# Editing a minibinder against a tail fiber assembly protein

How does a small helical protein cover a surface that is both oily and acidic? This site on a tail fiber assembly protein from Enterobacterales mixes aromatic and aliphatic side chains with carboxylates and exposed backbone. Burying the oily groups is generally favorable, but polar groups need partners to replace the water they lose. Every structure and binding effect here is computed rather than measured.

Target sequence: MIHLKNFTEYTPVSKENAELNTEFSALFLRSQDGVDWYDAQTRFEPGTMKIVYDNSNVIVGYSTDVSTLVPYGCSVVEMSLSMIPETLTDDNTWQFIDGEIIPRLYSQEEQIAKAECEKLSRLSHATSAIAPLQDAVDLDMATENETVLLLEWKKYRVLLNRVDTSKPEWPTPPGTSKPLEIVWPEVPDNVA

Starting binder: SRLYRELGATEAQIEKIHRVVEYAKEKDDPEVVMMYALARDFPAKLQKLLAELVKELVREIRQ

Backbone model:
Amino acid sequence: MIHLKNFTEYTPVSKENAELNTEFSALFLRSQDGVDWYDAQTRFEPGTMKIVYDNSNVIVGYSTDVSTLVPYGCSVVEMSLSMIPETLTDDNTWQFIDGEIIPRLYSQEEQIAKAECEKLSRLSHATSAIAPLQDAVDLDMATENETVLLLEWKKYRVLLNRVDTSKPEWPTPPGTSKPLEIVWPEVPDNVA
Amino acid sequence: SRLYRELGATEAQIEKIHRVVEYAKEKDDPEVVMMYALARDFPAKLQKLLAELVKELVREIRQ
Repeated sequence: MIHLKNFTEYTPVSKENAELNTEFSALFLRSQDGVDWYDAQTRFEPGTMKIVYDNSNVIVGYSTDVSTLVPYGCSVVEMSLSMIPETLTDDNTWQFIDGEIIPRLYSQEEQIAKAECEKLSRLSHATSAIAPLQDAVDLDMATENETVLLLEWKKYRVLLNRVDTSKPEWPTPPGTSKPLEIVWPEVPDNVA
Repeated sequence: SRLYRELGATEAQIEKIHRVVEYAKEKDDPEVVMMYALARDFPAKLQKLLAELVKELVREIRQ
């Protein structure tokens, strides 16, 4: 099973590759051991999973087809399909640690920052949903449904602002396999 | 055309892709050449779509 670590960009020295780089701003990657990424692709078995993980061991991509992966600043490991969790997702919530795929571990600081980012994202969404509904009400053009939705979105935004992201509650000790889920207020049903 | 839209490719990026295809036609491994030339232009989350496009373009070259 192939494991190539720490791909970084390099400037090619061959005439052909230097020409390609000059003409198109090409991306040449090689592993820590000096193996070019596209040369390395021939070493992988077609029936295996290829896992791309970053320097924090976060899985940032995976495929059975190695040609779809570009491991910039990352490592690549080949794994038997039997070792792949059925629930694996390509959303940065999984890590490769000690030869195994596990749910991502988050530090306290990372979990607070993640919760703050989620709160801001939800507030932005609520503000965007409110603006046209408020305009319709202000112009006396709102439907009955729009008036109800406006109230629901405003209530949601009030509850969002009250969410404390600085001390997320944990069902497990902090720094464990997944972040404690913040109890977010329920998003209004935005029926079109 | 569908893959260009899904990639969000700009007119300049599409023009570059066409130049890369013409350059790659004469090479021993046109798929690799195209990936070297184009991977920087698209974010990591779009690399699967780019690879699909490149494979389609290689099939067209070989016909």

Each variant is made from, and compared with, the best design so far, called the template.

## K55L

Binder Lys55, in helix 4, forms a salt bridge with target Asp65 and a hydrogen bond with Ser67. What does leucine do here?

Prediction: Predicted affinity falls. Leu55 finds no lasting partner, probably because a hydrocarbon can replace neither polar interaction.

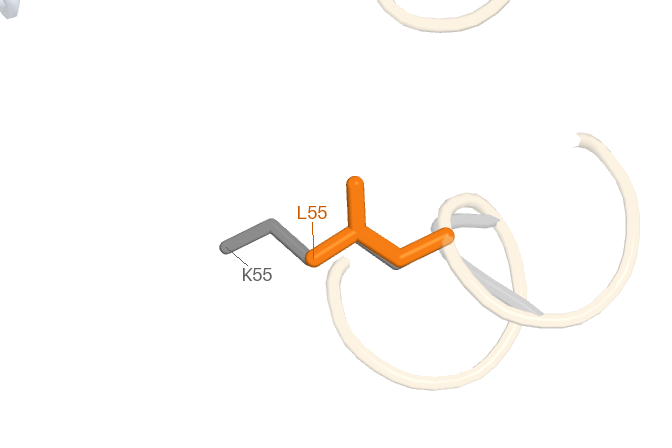
K55L, with the old binder overlaid on the new pose: old side chains are gray, new ones orange, and target residues (none near enough here) blue. Only one of the repeated predictions is pictured each time, with dashes for its possible hydrogen bonds; some don't hold up in repeat predictions, and the text doesn't count them.

## K27Y

From a binder loop, Lys27 grazes target Glu16. How does tyrosine compare?

Prediction: Predicted affinity is about the same, so lysine stays. Tyr27 rests against Glu16, perhaps trading a weak charge attraction for similarly modest packing.

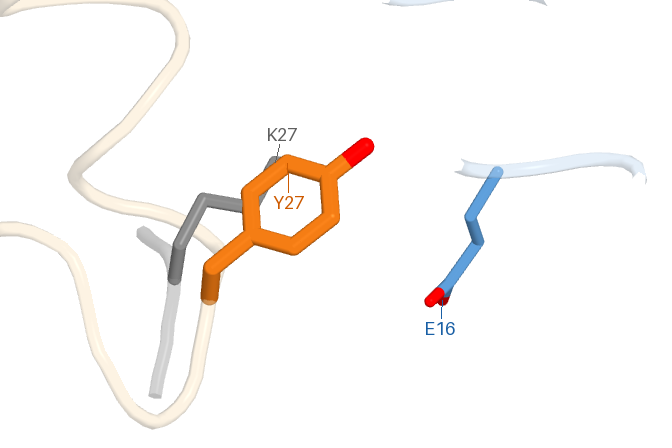
K27Y beside target Glu16.

## R5K

Binder Arg5, in helix 1, has no persistent target contact. Does lysine make a difference?

Prediction: The designs come out roughly level, and arginine stays. Lys5 keeps the charge and likewise leaves the target alone.

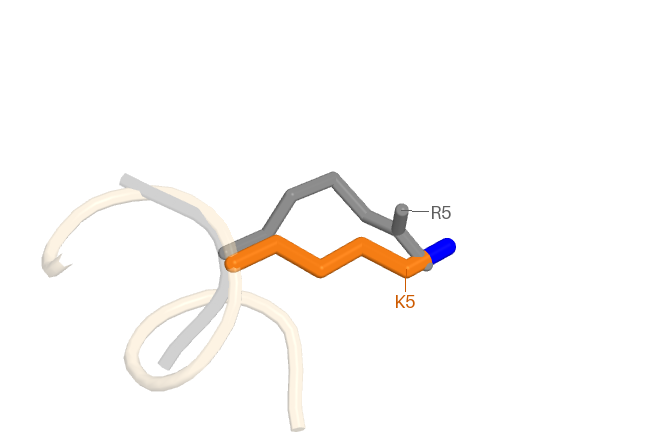
R5K, with no target residue close enough to draw.

## A44R/A51S

The binder's loop residue Ala44 has no stable contact, while Ala51 in helix 4 brushes target Ser67 and Thr68. What follows when both grow?

Prediction: Predicted affinity rises, and this variant becomes the template. Arg44 lies against target Val60 and hydrogen-bonds to the Tyr72 backbone, while Ser51 meets target Thr68. The broader interface plausibly explains the gain, though neither edit is tested alone.

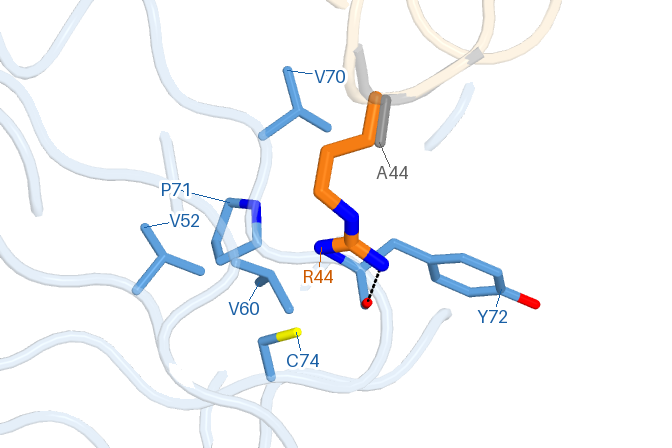
A44R near target Val60, Val70 and Tyr72.

## V33T

Binder Val33, in helix 3, touches target Leu20. What if a hydroxyl replaces one methyl group?

Prediction: Predicted affinity hardly moves, and valine stays. Thr33 still touches Leu20, probably because its branched shape is similar. Elsewhere, binder Lys48 exchanges contact with target Thr68 for a hydrogen bond to the Tyr62 backbone.

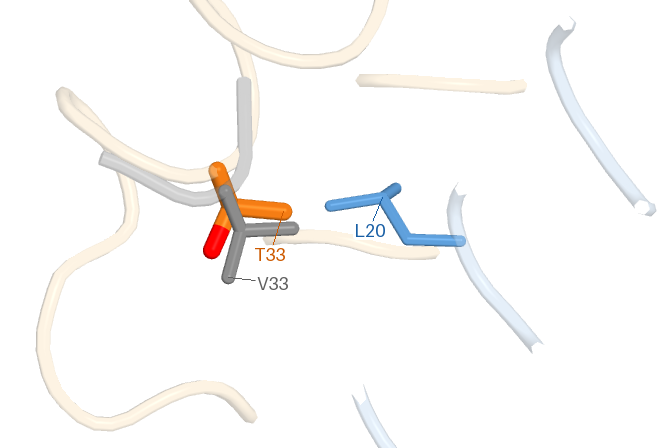
V33T beside target Leu20.

## K16R

In helix 2, binder Lys16 leans on target Phe24 and hydrogen-bonds to its backbone. How does arginine fare?

Prediction: It comes out behind. Arg16 keeps both contacts, but binder Lys27 loses a salt bridge to target Glu16. That pairing seems marginal, so the contacts explain the result only weakly.

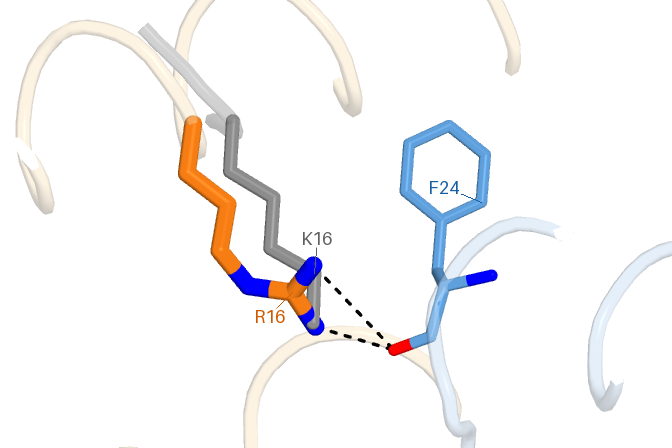
K16R beside target Phe24.

## A39S/Q47D

Binder Ala39 in helix 3 and Gln47 in helix 4 both touch target Val70. What do serine and aspartate change?

Prediction: Predicted affinity is essentially unchanged, and the template stands. Both residues still touch Val70, Asp47 hydrogen-bonds to its backbone, and Ser39 reaches target Leu27. Binder Lys48 also bonds to the target's Tyr62 backbone. The cost of stripping water from polar groups may offset these additions.

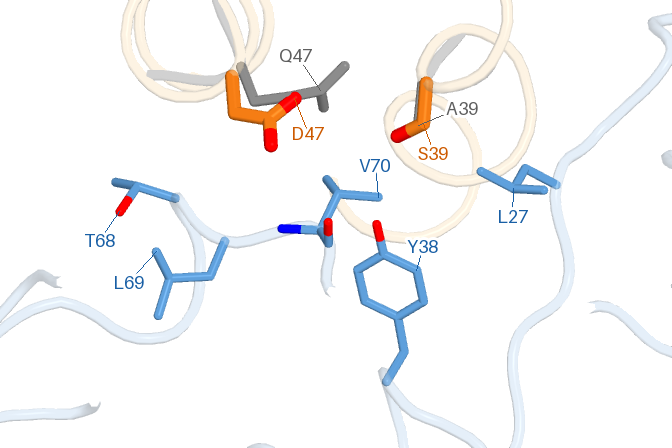
A39S/Q47D near target Leu27, Tyr38 and Val70.

## D41E/Q47D

Binder Asp41, in helix 3, has no regular target partner, and Gln47 touches target Val70. What happens with this pairing of edits?

Prediction: There is a predicted gain, and both edits enter the template. Asp47 again touches Val70 and bonds to its backbone, binder Ala39 reaches target Leu27, and binder Lys48 bonds to the target's Tyr62 backbone. Glu41 stays unengaged. The previous variant makes much the same contacts, so they do not explain the difference, and neither edit earns sole credit.

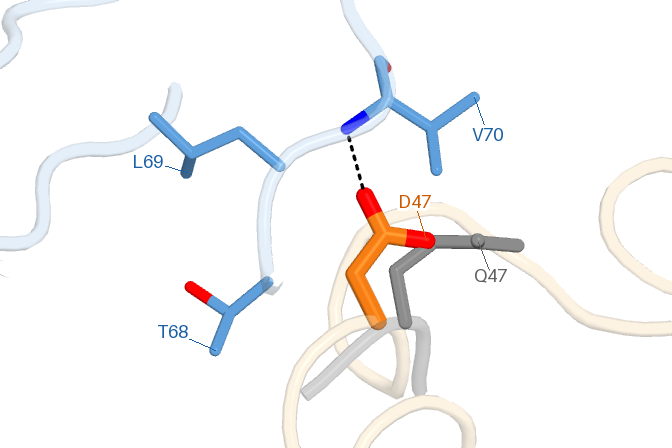
Q47D near target Thr68, Leu69 and Val70.

## V20Y/Y36F

Binder Val20, in helix 2, touches target Phe24. Binder Tyr36, in helix 3, sits among target Leu20, Phe28 and Tyr38, hydrogen-bonds to target Asp36, and pairs backbones with Leu27. What if one gains a ring and the other sheds its hydroxyl?

Prediction: Predicted affinity falls sharply, and no reliable binding arrangement emerges. Crowding near Phe24 or losing the bond to Asp36 could be responsible.

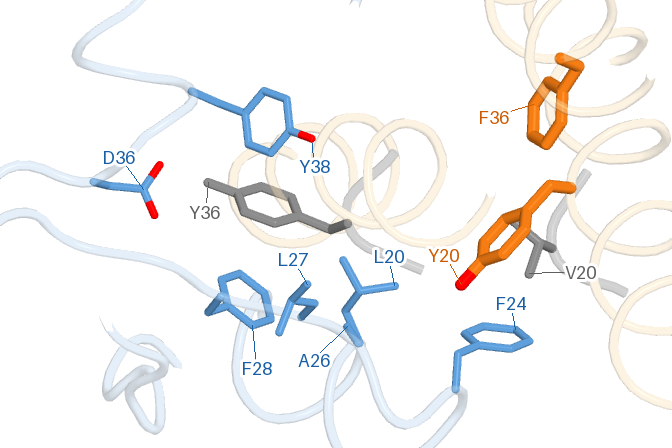
V20Y/Y36F overlaid on the earlier pose, near target Phe24, Phe28 and Asp36.

## A39Y/D47K

Binder Ala39 touches target Leu27 and Val70, while binder Asp47 touches Val70 and bonds to its backbone. What comes of adding a ring and reversing a charge?

Prediction: The predicted loss is large. Both positions keep their packing partners, but Lys47 lacks the hydrogen bond. Binder Arg40, Arg44 and Lys48 also lose bonds to the target backbone at Ala26, Val70 and Tyr62, respectively, suggesting that bulk or charge displaces the surrounding interface.

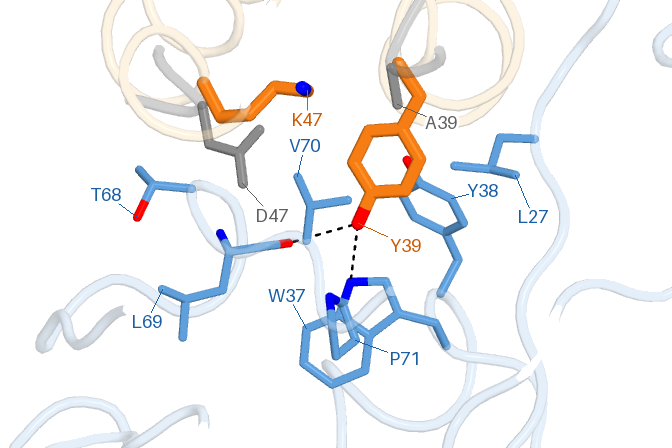
A39Y/D47K near target Leu27, Tyr38 and Val70.

## A39V/K48A

Binder Ala39 lies against target Leu27 and Val70, and binder Lys48 in helix 4 bonds to the target's Tyr62 backbone. How do valine and alanine compare?

Prediction: Predicted affinity is lower. Val39 keeps both neighbors, but Ala48 merely skims target Thr68. Binder Arg44 leaves target Val60 and binder Asp47 loses its backbone bond, although Ser51 gains one to target Ser67. Either the missing amine or the added branching may be the cause.

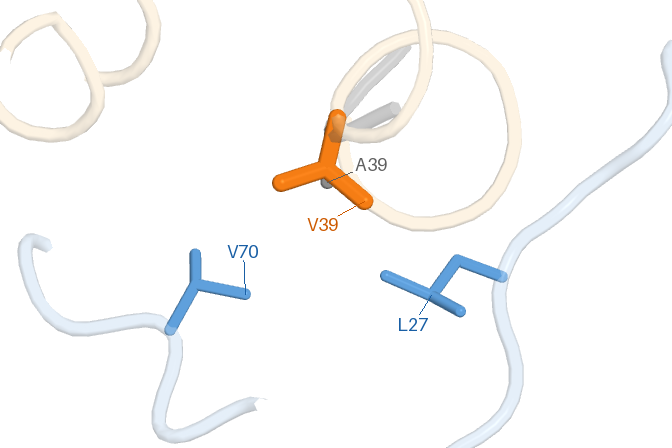
A39V beside target Leu27 and Val70.

## K16N/K27Y

Binder Lys16 engages target Phe24 through packing and a backbone hydrogen bond, while Lys27 lightly touches target Glu16. What happens when both lysines are replaced?

Prediction: The variant comes out far behind and cannot be placed reliably on the target. Since K27Y alone is about neutral on an earlier template, suspicion falls on Asn16, which may be too short to reach the Phe24 backbone.

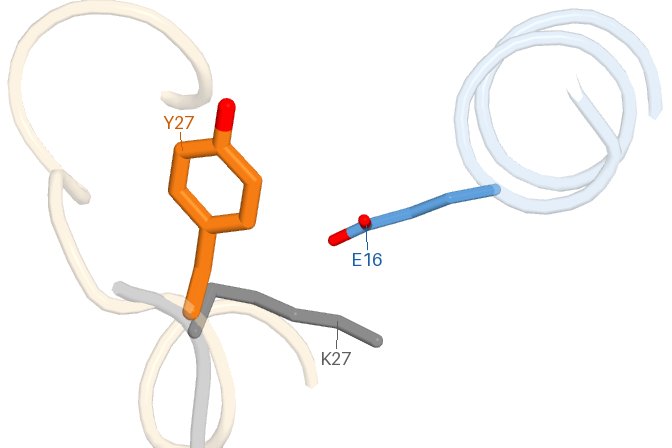
K27Y overlaid on the earlier pose, beside target Glu16.

## Y36R

Binder Tyr36 nestles among target Leu20, Phe28 and Tyr38 and hydrogen-bonds to target Asp36. What does arginine do in its place?

Prediction: Predicted affinity is higher, and Arg36 joins the template. It keeps those three neighbors and the backbone pairing with target Leu27, and forms a salt bridge with Asp36. Arginine's long chain probably substitutes for the ring while its charge complements the acid. This apparently outweighs losing binder Ala39's packing and Asp47's hydrogen bond at target Val70.

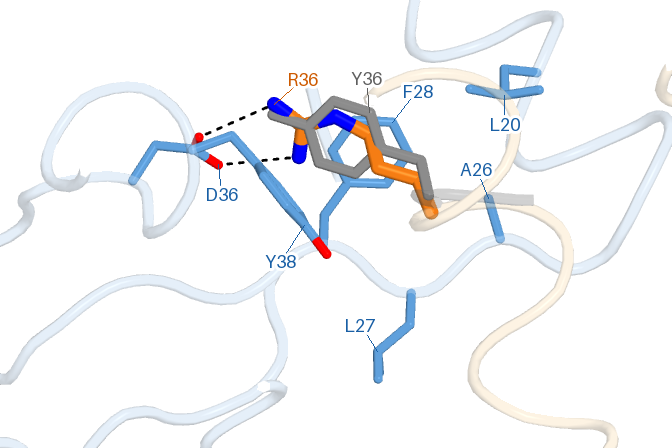
Y36R among target Leu20, Phe28, Asp36 and Tyr38.

## M35F/K55D

Binder Met35, in helix 3, rests on target Tyr38, and Lys55 pairs with target Asp65 and Ser67. How do phenylalanine and aspartate fare?

Prediction: Predicted affinity falls steeply. Phe35 still meets Tyr38, but Asp55 has no lasting contact. Binder Tyr23 also loses its packing against target Glu19, and Lys48 its bond to target Tyr62. Repulsion from Asp65 is plausible and fits the K55L result, though Phe35 may contribute.

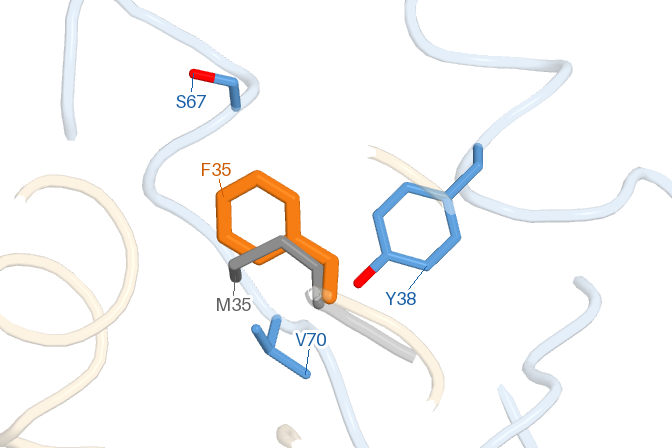
M35F near target Tyr38, Ser67 and Val70.

## V32E/A37R

In helix 3, binder Val32 touches target Tyr38, and binder Ala37 touches target Phe24. What is the effect of charging both positions?

Prediction: A large predicted loss follows, with no dependable model of the complex. Longer, charged side chains may crowd these nonpolar contacts or be costly to bury.

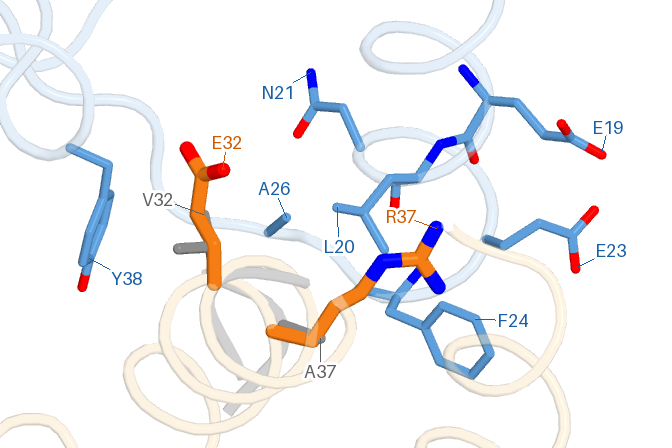
V32E/A37R overlaid on the earlier pose, near target Leu20, Phe24 and Tyr38.

## R44E/S51N

Binder Arg44 lies on target Val60 and bonds to the backbones of Val70 and Tyr72, while Ser51 touches target Thr68. What do glutamate and asparagine bring?

Prediction: Predicted affinity is far lower, and the binder's placement becomes uncertain. Glutamate cannot donate hydrogen bonds to backbone carbonyls as arginine can, a likely cause, although Asn51 may share the blame.

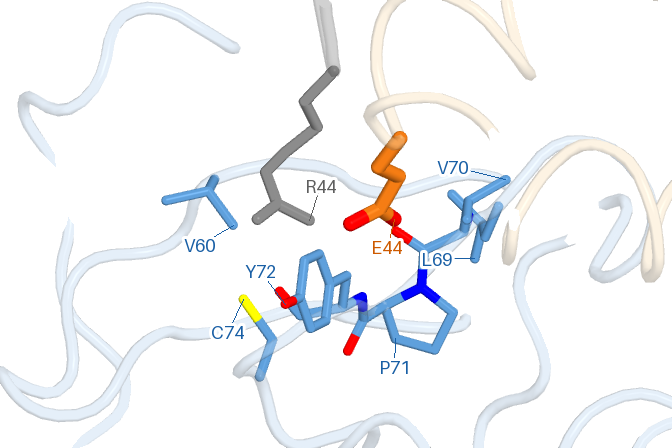
R44E overlaid on the earlier pose, near target Val60, Val70 and Tyr72.

## R19F/Y23F

In helix 2, binder Arg19 and Tyr23 both touch target Phe24. Tyr23 also contacts target Leu20 and hydrogen-bonds to Glu19. What if both become phenylalanine?

Prediction: This variant lands far behind, without a trustworthy bound structure. Losing the hydroxyl, or a positive charge near the target's acidic helix, could explain it.

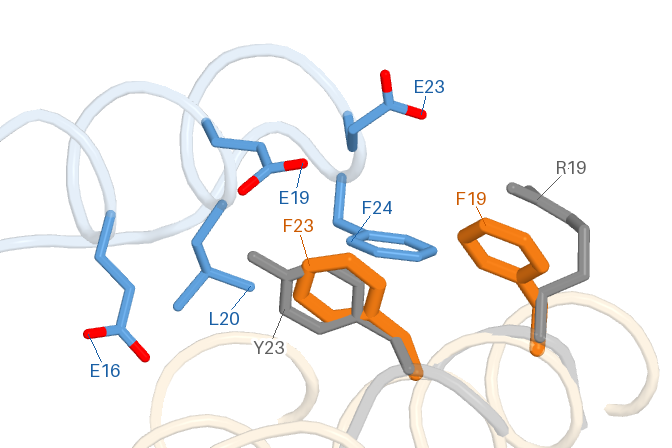
R19F/Y23F overlaid on the earlier pose, near target Glu19, Leu20 and Phe24.

## What the predictions favor

The best design carries Y36R/D41E/A44R/Q47D/A51S, and its predicted affinity is far higher than the starting binder's.

Final binder: SRLYRELGATEAQIEKIHRVVEYAKEKDDPEVVMMRALAREFPRKLDKLLSELVKELVREIRQ

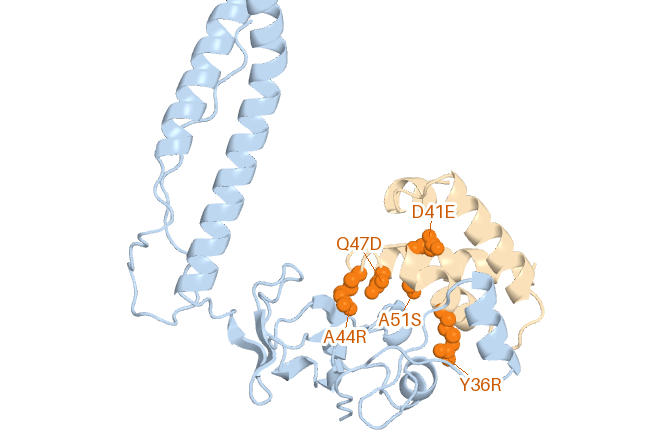
The final complex, with the target pale blue, the binder pale orange, and side chains that differ from the start as orange spheres.

The predictions favor a snug nonpolar center, with binder Val20, Val32, Val33, Met35, Ala37 and Ala39 covering target Leu20, Phe24, Leu27 and Tyr38. Threonine is tolerated at binder position 33.

Around it, they favor long, positive side chains. Binder Arg36, Arg40 and Lys55 pair with target Asp36, Glu9 and Asp65, respectively, while binder Lys16, Arg40, Arg44 and Lys48 hydrogen-bond to the target backbone. Binder Tyr23 supplies both a ring and a hydroxyl, and the compact Asp47 and Ser51 fit against target Val70 and Thr68.

The predictions disfavor removing the charge at binder position 55, and even swapping Lys16 for arginine. With less certainty, because the edits come in pairs, they also disfavor bulk at positions 20, 37 and 39, acids at 32 and 44, and the loss of hydrogen-bond donors at 23 and 48.